# Varying a minibinder against a Knr4/Smi1-like protein

The target was a Knr4/Smi1-like domain-containing protein from Gammaproteobacteria. Its binding site, made of helices and adjoining loops, was paired with a 91-residue minibinder.

Target sequence: MEWHVFSEAHEPLTDELVDGIEKVLRFTLPRDYVECVKRFHGGQPKDRTLSINVNGEPWGIGFGMLLTLDPLQSSENIINALVALRTHHQLPEHYLPIVVGGGGDYLCLDYSENSLLPKVVFYFHELGLPDGLFEVADSFSSLLGMLQEER

Starting binder: MKKLRIIDGDKIVEVESDVKGEIKDQEVLVFILMAQQAGDLQLYDENVEITKKELTVFVLDENDNELSSYRANVEINKDGLFKKFKVDKLN

Here is the predicted structure of the unmutated complex.
């Protein structure tokens, strides 16, 4: 899968940083996501659209950007997204935003049923809970497998 | 078990943690933001575009002995999100 990273000052993330972030946030990040985000944080895949089912109707959503784990590299990081969603949009504790979409909503890891093998959901924050959460994929790798070229 | 202690003026926040005696600048920032999200700190004002704060963070052993300490200078927007962050290790 081909990726485009937007920042010229991009630094790959280290295992040490990942371990520290996991401990402070108290999330166990899935290894497929970790391997990807370490290399491609602050970027987007070349094939960046997917279709999800919203109440029986297809919605096209865009993979806008894979958020960095490193708040020193960009303000578009998972910690700011988590704080914004929890503070202003009532996101529950078991969700971690990892991708900002083209419309400014988020794909999140969903740990509500399994703390080690989270699913992927789309959070449309204007709808709030529970109506704004839509299942997308069983894993981060499955999410990447759904990506298609723009029409 | 180690503790992290954040000092913001007369406010003190403590959390137990598994972090090492020395921690990365990123970890200091994340700890501060998560304390704010939990309601333990109020670092911003919804009516002020950018609030600037200077905080002290200690990493302590189980007997409250200092293992390391940091000065964090943060700029936080009106939505509670940091825009800039600088960490200087003190000890």
């Amino acid at each position: 899968m081909e990726w485009h990273v937007f920042s010229e000052a991009h630094e790959p993330l280290t295992d040490e940083l990942v371990d520290g972030i996991e401990k402070v946030l108290r999330f166990t990040l899935p290894r497929d996501y970790v391997e990807c985000v370490k290399r491609f944080h602050g970027g987007q895949p070349k094939d960046r659209t997917l279709s999800i089912n919203v109440n029986g109707e297809p919605w096209g959503i865009g993979f806008g950007m894979l958020l960095t784990l490193d708040p020193l590299q960009s303000s578009e990081n998972i910690i700011n997204a988590l704080v914004a969603l929890r503070t202003h949009h009532q996101l529950p504790e078991h969700y971690l935003p990892i991708v900002v979409g083209g419309g400014g909503d988020y794909l999140c890891l969903d740990y509500s049923e399994n703390s080690l093998l989270p699913k992927v959901v789309f959070y449309f924050h204007e709808l709030g809970l529970p109506d704004g959460l839509f299942e997308v994929a069983d894993s981060f790798s499955s999410l990447l497998g759904m990506l298609q070229e723009e029409r | 078990m180690k503790k992290l202690r954040i000092i913001d003026g007369d406010k003190i926040v403590e959390v137990e943690s598994d972090v090492k005696g020395e921690i990365k600048d990123q970890e200091v920032l994340v700890f501060i933001l998560m304390a704010q999200q939990a309601g333990d700190l109020q670092l911003y004002d919804e009516n002020v575009e950018i609030t600037k704060k200077e905080l002290t963070v200690f990493v302590l052993d189980e007997n409250d002995n200092e293992l390391s300490s940091y000065r964090a200078n943060v700029e936080i927007n009106k939505d509670g999100l940091f825009k800039k962050f600088k960490v200087d290790k003190l000890n």

The site combined nonpolar target residues, including V24, L25, P71, L72 and I79, with polar ones such as E16, D70 and N80. The binder met it mainly through its first helix and several loop residues. All structures and outcomes described here were predicted by computation, and none was measured in an experiment. Each variant was made from the running best, initially the starting binder, and compared with it.

## Variant 1: F82K

Binder loop residue F82 formed a backbone hydrogen bond with target N80. Changing it to lysine left predicted binding about the same, and the mutation was not kept. K82 found no stable partner, and the binder shifted, losing its links to target D70 by hydrogen bond and E16 by salt bridge. A new salt bridge between binder D18 and target R26 may have compensated.

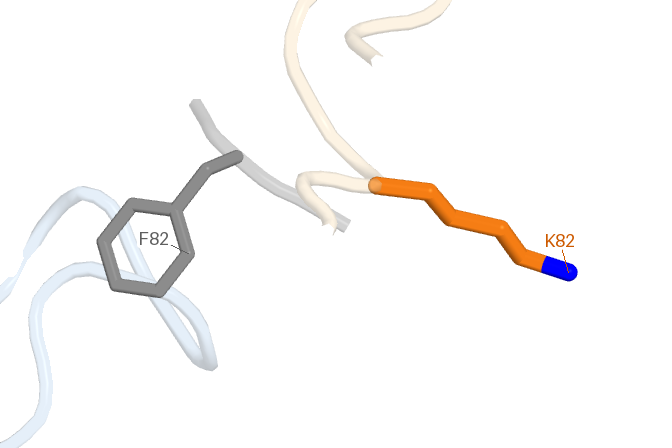
F82K with the old binder overlaid on the new pose, the old side chain gray and the new orange; target residues, otherwise blue, are too distant to appear. Only one of the repeated predictions is pictured each time, with dashes for its possible hydrogen bonds; the discussion ignores those that don't recur across predictions.

## Variant 2: Q26H

Q26, in the binder's first helix, lay against target L17, D70, P71 and L72 and hydrogen-bonded to D70. Histidine made little difference to predicted binding, so glutamine stayed. H26 lost D70 but retained the nonpolar neighbours, which apparently sufficed in this background.

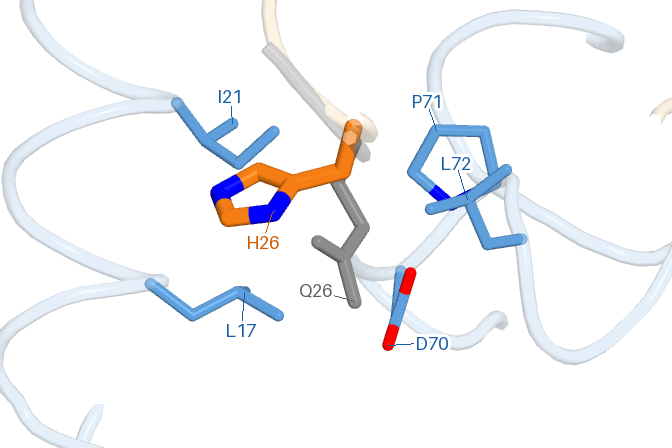
Q26H beside target L17, I21, D70, P71 and L72.

## Variant 3: K20D and E27I

Binder loop residue K20 formed a salt bridge with target E16, while binder helix residue E27 rested on target G20. Together, the mutations were predicted to be roughly neutral, and neither was retained. D20 had no lasting contact, whereas I27 reached target G20 and I21. Added nonpolar packing may have offset the lost charge pair.

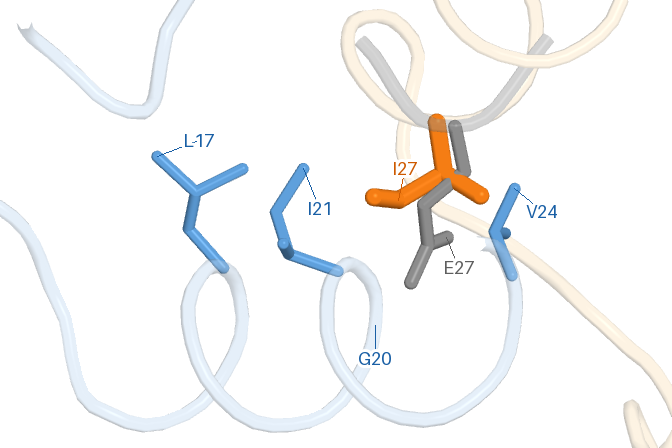
E27I with target L17, G20, I21 and V24.

## Variant 4: F85M

F85, on the binder's fifth strand, touched target L72. Methionine was predicted to improve binding, and this variant became the running best. M85 met target P71 instead, perhaps because a flexible nonpolar chain fitted this loop more easily than a rigid ring.

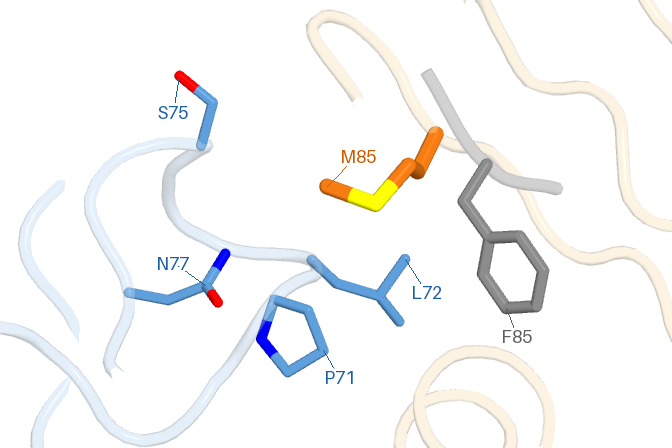
F85M near target P71, L72, S75 and N77.

## Variant 5: M34V

M34 extended from the binder's first helix to target L25 and L82. Valine impaired predicted binding and was dropped. V34 only grazed target V24 and L25, suggesting that its short, branched side chain could not span this hydrophobic patch.

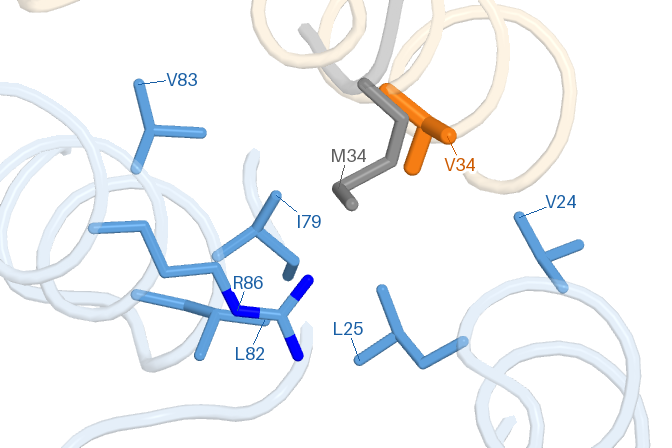
M34V among target V24, L25, I79, L82, V83 and R86.

## Variant 6: Q26E

This mutation made binder Q26 acidic where it contacted target L17, D70, P71 and L72. It was predicted to impair binding and was set aside. E26 kept only L17 and L72. A carboxylate cannot donate a hydrogen bond as glutamine's amide does, and it probably repelled D70.

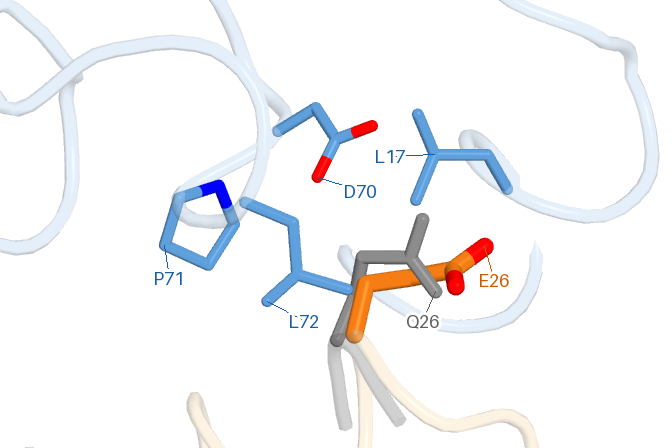
Q26E with target L17, D70, P71 and L72.

## Variant 7: F31H

Binder helix residue F31 leaned on target V24. With histidine there, predicted binding improved greatly, and F31H joined F85M in the running best. H31 still touched V24, and binder D18 gained contact with target K23. A smaller, more polar ring may have suited a partly exposed position, but the contacts hardly explained so large a gain.

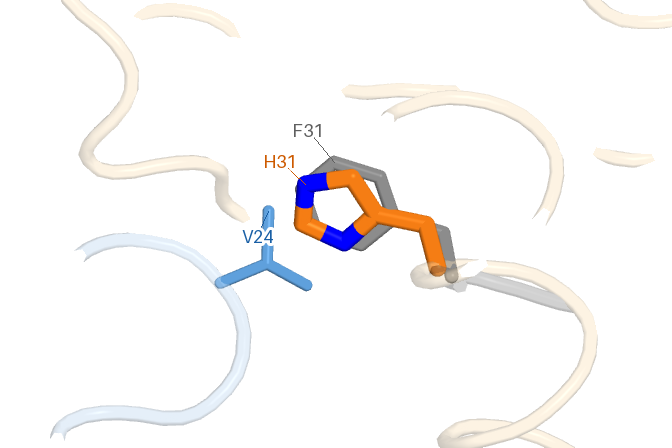
F31H next to target V24.

## Variant 8: L29A

L29, in the binder's first helix, covered target P71 and L72. Trimming it to alanine was predicted to impair binding severely, so leucine stayed. The binder adopted a different pose in which A29 had no consistent contact. In this sequence, leucine may have helped hold the helix in place.

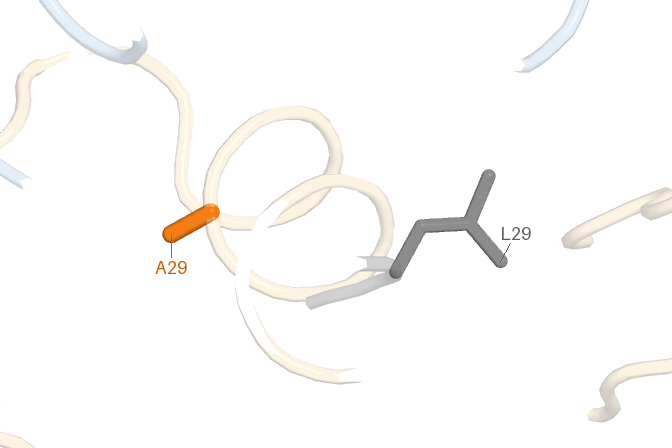
L29A with the old binder overlaid on the new pose and no target residue near enough to draw.

## Variant 9: Q26H

Histidine again replaced binder Q26, the neighbour of target L17, D70, P71 and L72, now alongside F85M and F31H. This time it sharply impaired predicted binding and was rejected. H26 touched L17 and L72 but lost P71 as well as D70. That extra loss may have contributed; the effect of histidine evidently depended on the surrounding sequence.

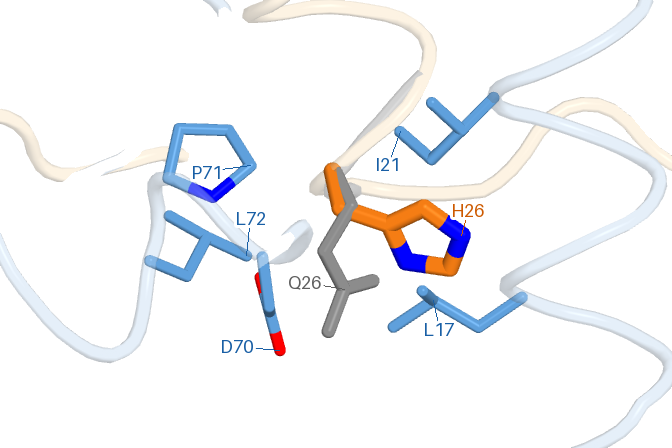
Q26H amid target L17, I21, D70, P71 and L72.

## Variant 10: E27K and L33Y

In the binder's first helix, E27 contacted target G20 and V24, and L33 contacted target I79. The double mutation was predicted to impair binding greatly and was discarded. The binder could not be placed reliably. Charge reversal, crowding by tyrosine or both could have been responsible.

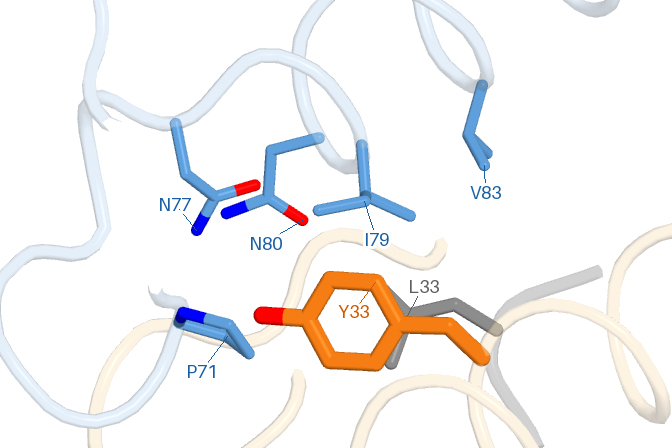
L33Y with target P71, N77, I79, N80 and V83.

## Variant 11: V30L

Binder helix residue V30 sat among target V24, L25, P71 and I79. Leucine caused a large predicted impairment of binding, and valine remained. L30 gained target G20 and I21 but lost L25, while the pose shifted and binder Q26 parted from target D70. The larger side chain probably displaced the helix from a snug fit.

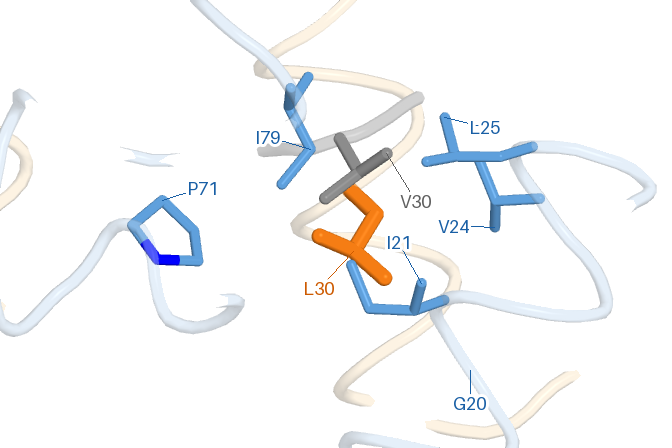
V30L among target G20, I21, V24, L25, P71 and I79.

## Variant 12: L29I and F82T

Binder L29 lay against target P71 and L72, and the backbone of binder F82 bonded to target N80. Mutating both strongly impaired predicted binding, leaving the running best unchanged. In a shifted pose, I29 lacked a stable contact, T82 touched target L72, and binder Q26 lost target D70. Isoleucine's branching near the backbone may have fitted poorly, though the two effects could not be separated.

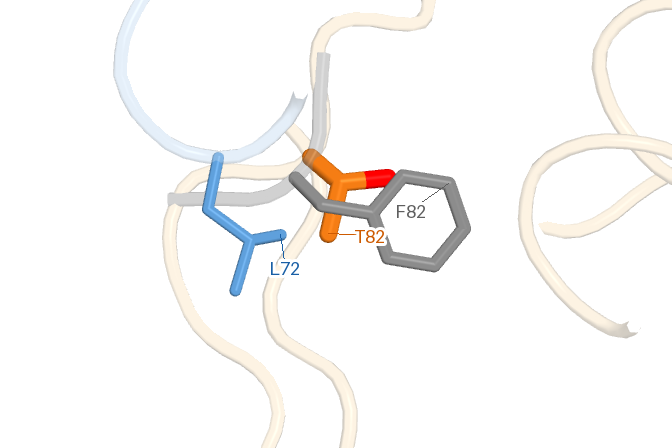
F82T near target L72, with the old binder overlaid on the new pose.

## Variant 13: Q26L and L81V

Binder Q26 hydrogen-bonded to target D70, while binder loop residue L81 rested against target N80 and A84. This pair was predicted to impair binding heavily and was not carried forward. The binder moved, L26 made no persistent contact, and V81 merely brushed N80. Losing the polar amide, shortening the loop side chain or both may have loosened the fit.

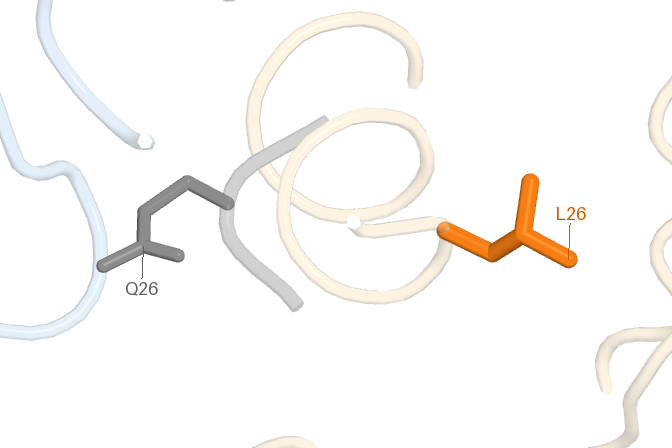
Q26L with the old binder overlaid on the new pose and no target residue within drawing distance.

## Variant 14: M34R

Arginine replaced binder M34 beside target L25 and L82. Predicted binding was severely impaired, so methionine was retained. No dependable pose emerged. A charged group was probably unwelcome in this nonpolar patch, particularly with target R86 nearby.

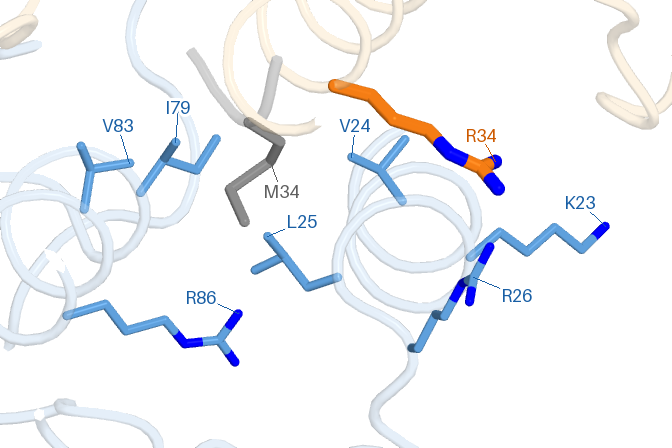
M34R with target K23, V24, L25, R26, I79, V83 and R86.

## Variant 15: E27I and L29A

Binder E27 touched target G20 and V24, and binder L29 touched target P71 and L72. Together, the mutations were predicted to improve binding, and both entered the running best. I27 lay on G20, while A29 kept P71 and L72. Binder D25, V30 and L33 gained target L72, I21 and N80, respectively, although binder Q26 released P71 and L72.

L29A alone had been strongly unfavorable in the same background, so adding E27I reversed the result. Isoleucine may have let the helix settle where alanine could reach the target loop.

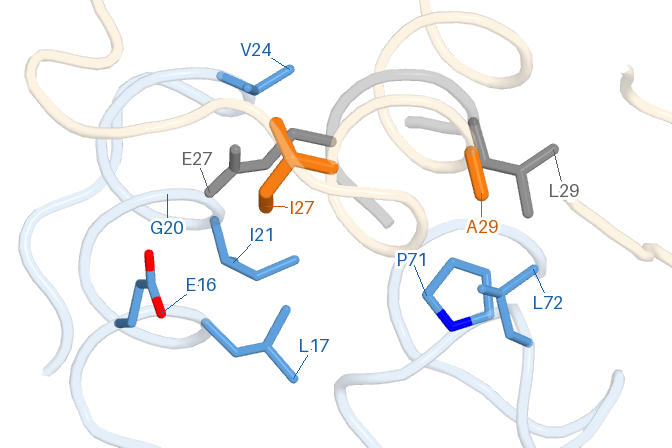
E27I and L29A with target E16, L17, G20, I21, V24, P71 and L72.

## The final design

Variant 15 was the overall best. It carried E27I, L29A, F31H and F85M and was predicted to bind far better than the start, with a confidently modelled interface.

Final sequence: MKKLRIIDGDKIVEVESDVKGEIKDQIVAVHILMAQQAGDLQLYDENVEITKKELTVFVLDENDNELSSYRANVEINKDGLFKKMKVDKLN

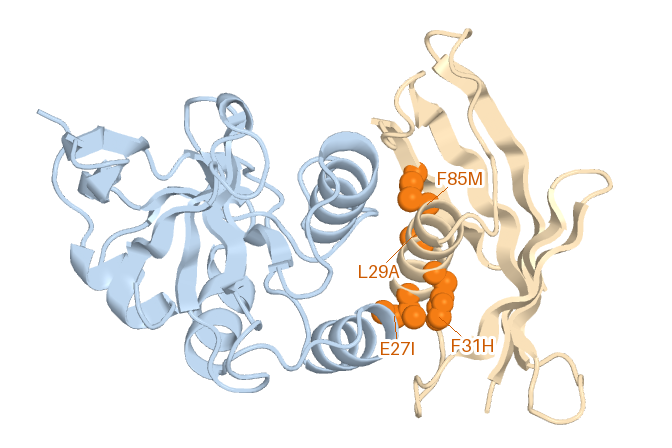
The final complex, with the target pale blue, the binder pale orange and the side chains from E27I, L29A, F31H and F85M as orange spheres.

## What this target wants from a binder

The predictions favored a helix fitted closely to the nonpolar surface around target V24, L25, P71 and I79. On the binder, this meant compact valine at 30, long, uncharged methionine at 34 and histidine rather than phenylalanine at 31. Glutamine at 26, hydrogen-bonded to target D70, was never bettered. Alanine at 29 was favored only alongside isoleucine at 27, and methionine was preferred at 85, although it had no direct contact in the final complex.

Binder L33 and Q37 extended the helix's packing toward target I79, V83 and R86. From the loops, binder K24 paired with target E16, L81 touched target A84, and D79 and F82 made backbone hydrogen bonds to target H88 and N80.

The predictions disfavored leucine at binder position 30, a short or positively charged residue at 34, an acid at 26 and, in the improved background, histidine there. Large losses often came with a displaced or uncertain pose, suggesting that side chains are best chosen together to keep the helix seated.